User: A lone tryptophan stands among the largely hydrophobic residues of this site on a STAS/SEC14 domain-containing protein from Spartinivicinus. What improves a three-helix minibinder against it?

Target: MLEIFPLISDKIIAIEVDGKIEKIDVDRLIKIIDDKLKHHSQLNIFVEMKNFSGIALDALIEELKFALSHFKKFGKKAIVSDKAWIEKAVVISDKLFPSIEVQSFAPEEREKAIEWLAE

Starting binder: NKDKKLEKLFRKFIKVATKVFEMFDENDDEDDEEIQKELKELEKILEELFEYAQGSDNKEEVYAFLFFAI

Folding the sequences together gives this model.
């Protein structure tokens, strides 16, 4: 399940991941991003991983297609997680999308992540 | 062996995704025939990755790499 919630900045898309991500979750996220892009030329992403138990294949394919066609619309991505392996995902993201700055943060660094995205 | 196959698929995924990234960087037409061809190749590689990961003890880690990296 993917929940989108507001932060102080309207340019930050804030996402909480808790459980399995389904295609309908990705479709909702894309719609919100497209709506915000009507008012902003670039957005930042905040992703907080509460629990991750998987993603449906069609959801992942949809996310990939969107990312590859919209990568220029994003400047920074912050990932808040207690999982050590998330740093490997950051390395992969840097290779896939060199124009997007990606950083991981521990759960206790949540405010640090938000501050970094507002810079 | 399974570990080497998964690594090879992942390397291929990154290679094709990087190519698509560069193509979109030069030409932002989503309907471009060459871009669509490479996107379909990327989908195929992703499906193969997903299938191989399903039998793995670390499948959640593989799926998370793909989701959070993308």
């Amino acid at each position: 399940m993917l929940e989108i919630f507001p932060l102080i900045s309207d340019k930050i898309i804030a996402i909480e991941v808790d459980g399995k991500i389904e295609k309908i979750d990705v479709d909702r996220l894309i719609k919100i991003i497209d709506d915000k892009l009507k008012h902003h030329s670039q957005l930042n992403i905040f992703v907080e991983m509460k629990n991750f138990s998987g993603i449906a294949l069609d959801a992942l394919i949809e996310e990939l297609k969107f990312a590859l066609s919209h990568f220029k619309k994003f400047g920074k991505k912050a990932i808040v997680s207690d999982k050590a392996w998330i740093e490997k995902a950051v390395v992969i993201s840097d290779k896939l999308f060199p124009s997007i700055e990606v950083q991981s943060f521990a759960p206790e660094e949540r405010e640090k992540a938000i501050e970094w995205l507002a810079e | 062996n399974k570990d080497k196959k998964l690594e090879k698929l992942f390397r291929k995924f990154i290679k094709v995704a990087t190519k698509v990234f560069e193509m979109f960087d030069e030409n932002d037409d989503e309907d471009d025939e060459e871009i669509q061809k490479e996107l379909k190749e990327l989908e195929k590689i992703l499906e193969e990755l997903f299938e191989y990961a399903q039998g793995s003890d670390n499948k959640e880690e593989v799926y998370a790499f793909l989701f959070f990296a993308i």

Reply: Every structure and binding outcome here is computed, not measured. Each variant makes substitutions in the binder and is compared with the best design so far.

User: Binder F68 sits against target V47, M49, F52 and I79, as well as I86. Rate F68W as positive, negative or null for affinity.

Reply: Null, the predictions say. Tryptophan also reaches target V17 and W85 but loses the backbone hydrogen bond to K77, perhaps an even trade.

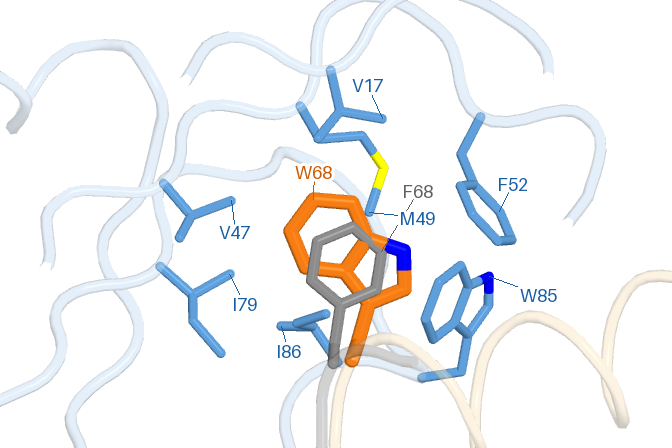
F68W near target M49, F52 and W85, with the old side chain gray, the new orange and the target blue. In every panel, a dashed line is a polar contact in that particular model; a bond that most other predictions lack is treated as absent in the text.

User: Binder F21 touches target F71, F97 and P98; L42 touches L64; A69 touches I92 and S93. Do F21P, L42V and A69R together favour or disfavour binding?

Reply: They are predicted to disfavour it, leaving no reliable pose. Proline may disrupt helix 1, or arginine may crowd the site.

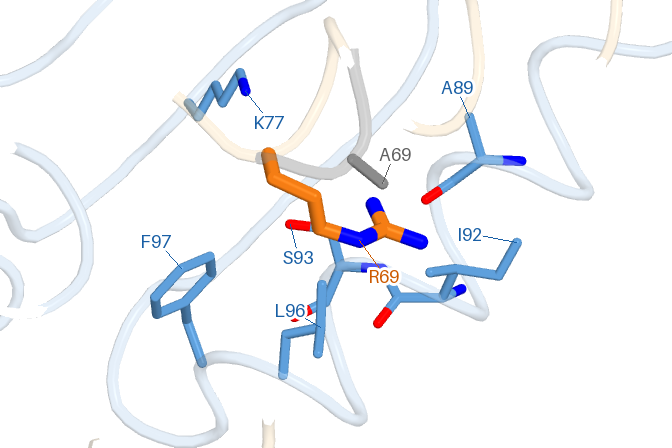
A69R, overlaid on the earlier pose, near target I92, S93 and L96.

User: Would F21Y alone, at that aromatic patch, tighten or loosen the grip?

Reply: Neither, as modelled. Tyrosine keeps the same partners, so its hydroxyl seems merely tolerated.

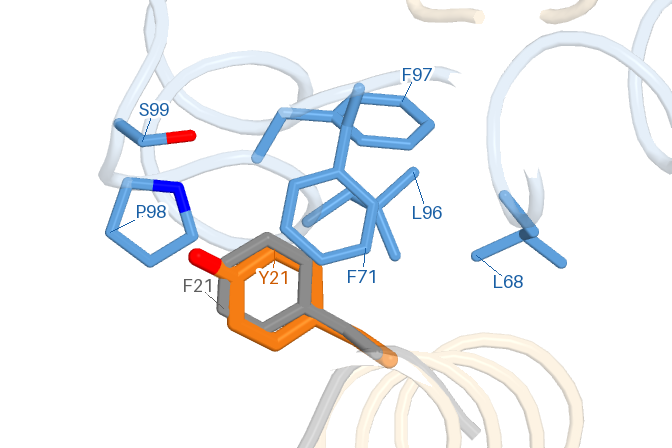
F21Y near target F71, F97 and P98.

User: Binder D25 pairs with target K72, L46 touches L60 and I61, and A69 meets I92. Rate D25I, L46I and A69H together.

Reply: Negative, by prediction, and the binder's placement becomes uncertain. Losing the salt bridge or enlarging position 69 could be responsible.

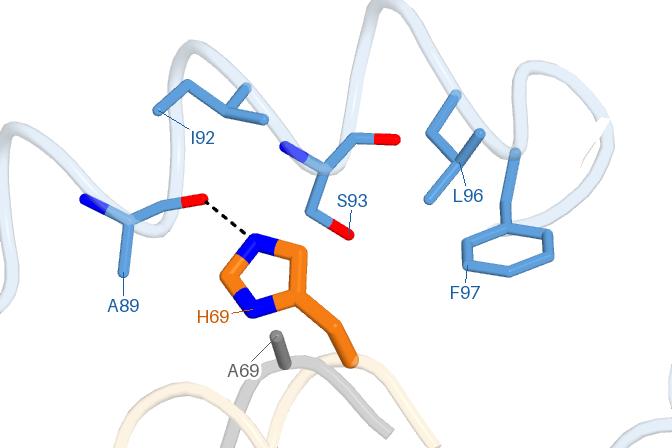
A69H near target I92, S93 and L96.

User: Binder F10, in helix 1, has no steady target contact. Does F10N favour binding?

Reply: It has no clear predicted effect. Asparagine makes no steady contact either, so little seems at stake.

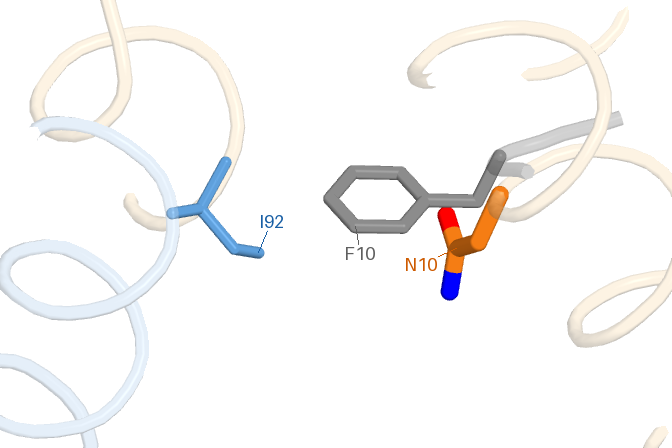
F10N near target I92.

User: Would F68L, in the pocket lined by target M49, I79 and I86, tighten or loosen the grip?

Reply: Tighten it greatly, in the model, and it carries forward. Leucine retains those partners and the K77 hydrogen bond while releasing V47 and F52. It probably fits more comfortably than either aromatic, letting helix 3 settle.

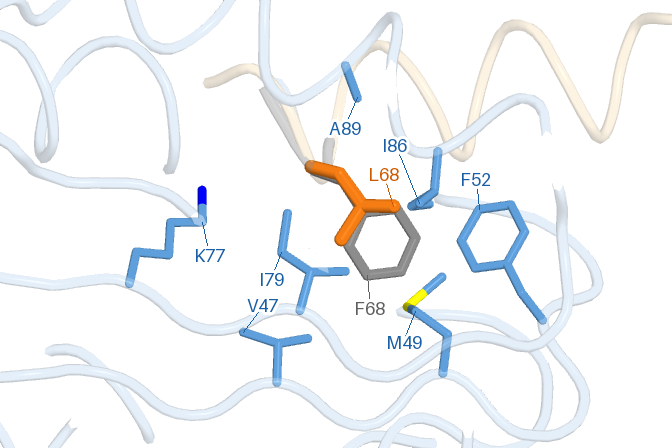
F68L near target M49, K77, I79 and I86.

User: Binder E43, in helix 2, touches target I61 and forms a salt bridge with K65. Rate E43I.

Reply: Positive, according to prediction, so it stays. Isoleucine rests on target I61, and that hydrophobic match apparently outweighs an exposed salt bridge.

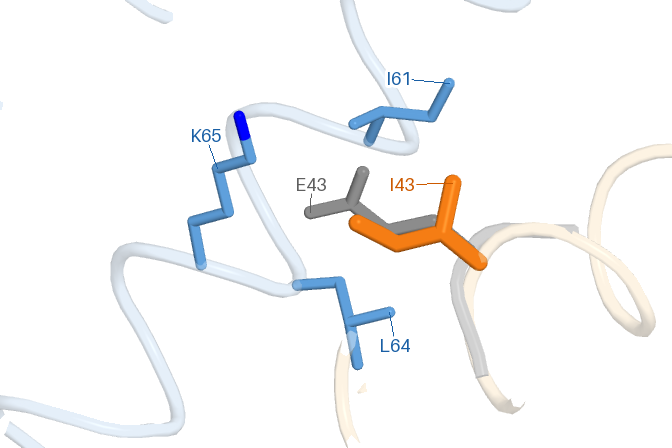
E43I near target I61, L64 and K65.

User: Binder E60, in helix 3, touches target S53. Comment on whether E60I favours or disfavours binding.

Reply: It does neither in the prediction. Isoleucine adds target F52, evidently too little to be kept here.

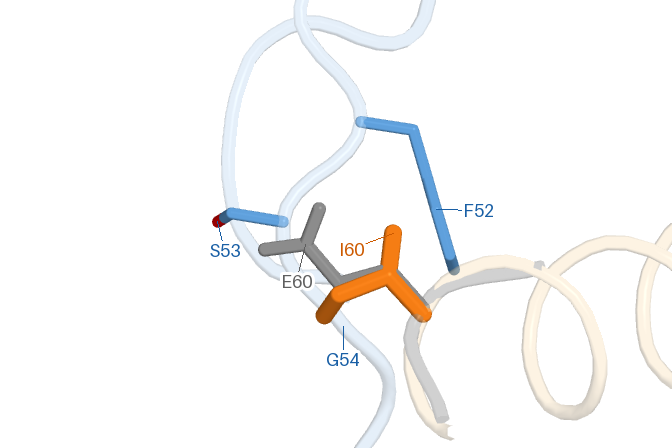
E60I near target F52, S53 and G54.

User: Binder F21 now also touches target L64, A67 and L68; F50 covers I55, A56, L57 and L60; F65 meets W85 and K88. Would F21Y, F50Y and F65I tighten the grip?

Reply: They are expected to, and all carry forward. Y21 hydrogen-bonds to target S99, Y50 hydrogen-bonds to the backbone of I55 and L57, and I65 adds A89. Satisfying backbone groups may help, but no substitution can be credited separately.

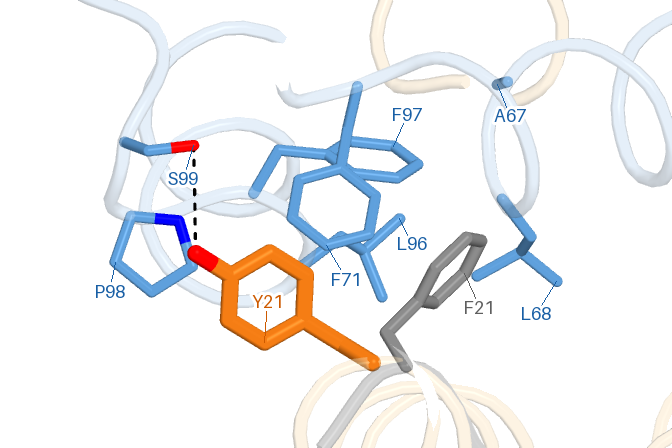
F21Y near target F71, F97, P98 and S99.

User: Binder L42 and L46 both touch target L64, with L46 also on L60 and I61. Rate L42D with L46G.

Reply: Negative, as computed. Aspartate only grazes the target and glycine loses steady contact. Stripping hydrophobic cover probably hurts, and glycine may also weaken helix 2.

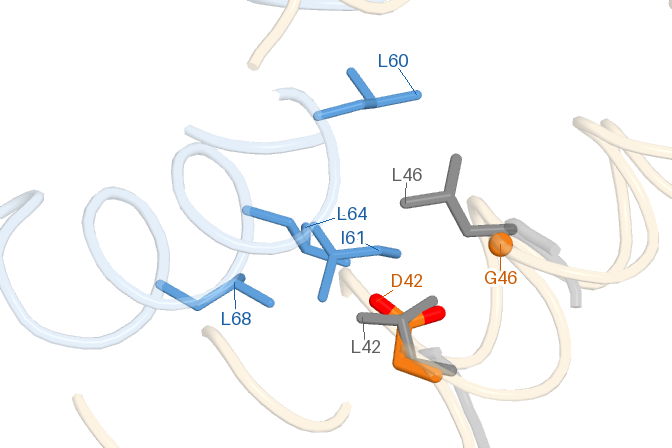
L42D and L46G near target L60, I61, L64 and L68.

User: Binder Y63 lies on target F52 and I55. Does Y63F favour or disfavour binding?

Reply: Neither, the model suggests. Phenylalanine keeps both partners, so the hydroxyl looks dispensable.

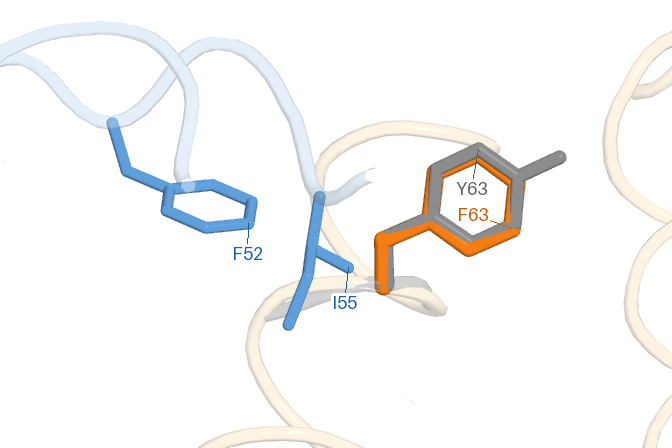
Y63F near target F52 and I55.

User: Binder Y50 bonds to the target's I55 and L57 backbone, while E61 touches W85 and pairs with K88. Would Y50W with E61Y tighten or loosen the grip?

Reply: Loosen it, by prediction. W50 retains the I55 bond but loses the L57 bond and the packing on A56 and L60. Y61 swaps the salt bridge for a hydrogen bond. Either change could be costly.

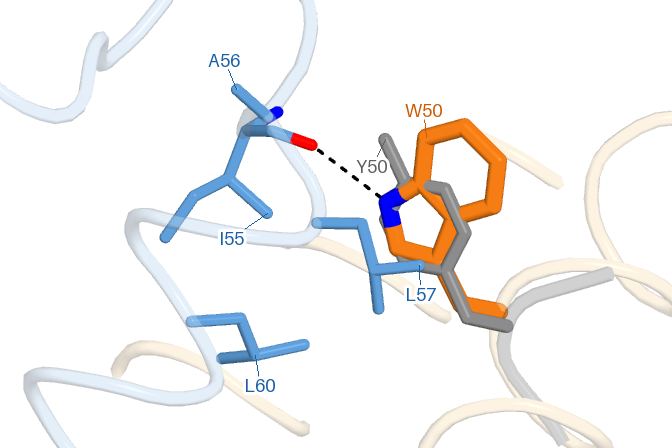
Y50W near target I55, A56, L57 and L60.

User: Binder D28, in a loop, brushes target K72; L42 touches L64; Y50 spans I55 to L60. Rate D28N, L42V and Y50V together.

Reply: The prediction is negative. N28 loses contact, V42 keeps target L64, and V50 touches only L57. Losing the tyrosine's ring and hydrogen bonds is a plausible cause, though not isolated.

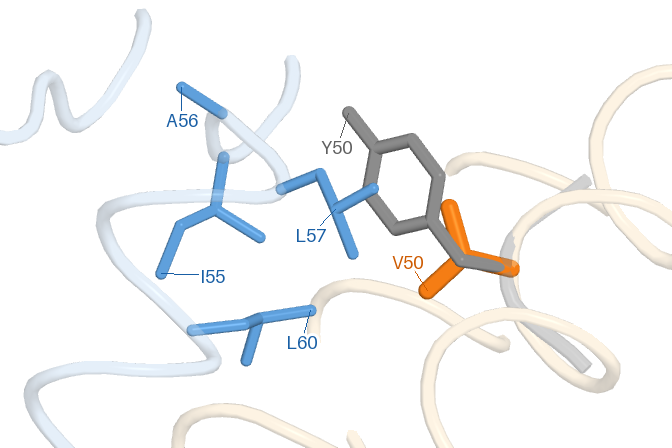
Y50V near target I55, A56, L57 and L60.

User: Does E60A, beside target S53, favour or disfavour binding?

Reply: It does neither, as modelled. Alanine just brushes target F52, suggesting the glutamate contributes little.

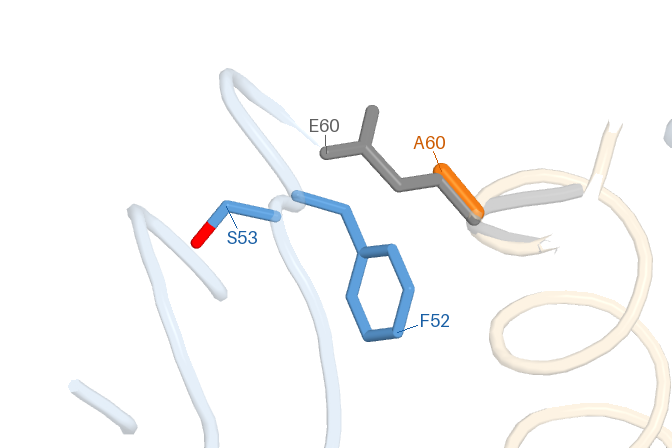
E60A near target F52 and S53.

User: Binder E60 touches target S53, and the terminal I70 meets L60, E63 and L64. Would E60I with I70M tighten or loosen the grip?

Reply: Tighten it, the predictions indicate, and both are kept. I60 adds target F52, while M70 keeps the same partners. E60I was neutral on an earlier design, hinting that flexible methionine fits better, but I70M is untested alone.

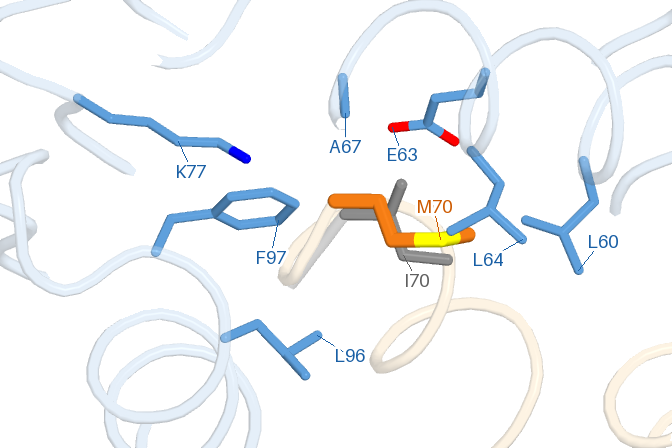
I70M near target L60, E63 and L64.

User: Binder V20 touches target L68, and A69 touches I92 and S93. Rate V20A with A69S.

Reply: Null, by prediction. Both keep their packing partners, though the backbone hydrogen bond to target S93 disappears. Small side chains seem adequate.

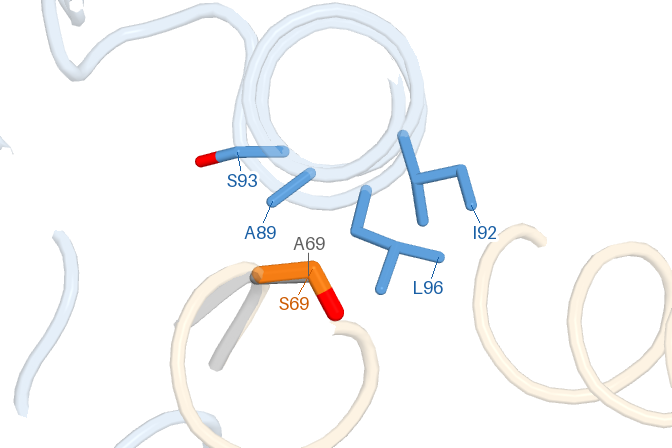
A69S near target A89, I92, S93 and L96.

User: Does A69S alone, against target I92 and S93, favour or disfavour binding?

Reply: Neither is predicted. Serine adds target A89 and loses the S93 hydrogen bond, possibly cancelling out.

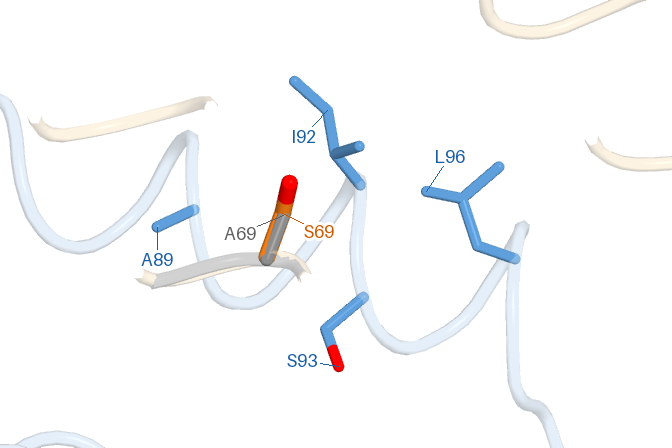
A69S on its own near target A89, I92 and S93.

User: Binder A64 sits against target F52 and W85. Would A64G tighten or loosen the grip?

Reply: Neither, as computed. Glycine hardly reaches them, but binder I65 and L68 gain contact with W85, which may compensate.

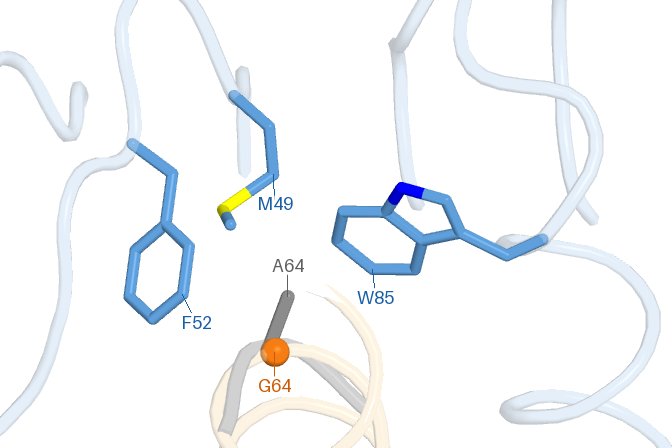
A64G near target M49, F52 and W85.

User: Which design comes out best, and what does this target want?

Reply: The best combines F21Y, E43I, F50Y, E60I, F65I, F68L and I70M. Its predicted binding is far better than the start's, with a confidently modelled interface.

Final binder: NKDKKLEKLFRKFIKVATKVYEMFDENDDEDDEEIQKELKELIKILEELYEYAQGSDNKIEVYAILFLAM

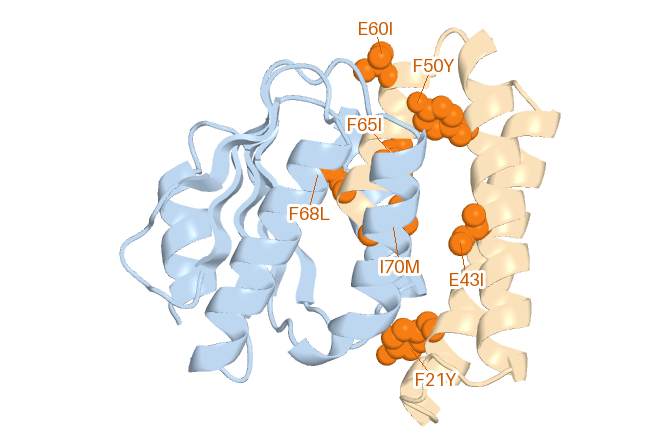
The final complex, with the target pale blue, the binder pale orange and the changed side chains as orange spheres.

The predictions favour leucine over aromatics at binder position 68, in the pocket of target M49, I79 and I86, beside an F67 that stays in place throughout. On helix 2 they favour hydrophobic residues at 42, 43 and 46 against target L60, I61 and L64, and tyrosine at 50 to bond with the I55 and L57 backbone. The favoured design also has an aromatic at 21 against target F71 and F97, methionine at 70, and acidic residues at 25 and 61 facing target K72 and K88.

Binder positions 10, 60, 63 and 64 tolerate the changes tried, and 69 accepts alanine or serine. Judging from combined substitutions only, avoid proline at 21, large residues at 69, charge at 42, glycine at 46, and tryptophan or valine at 50.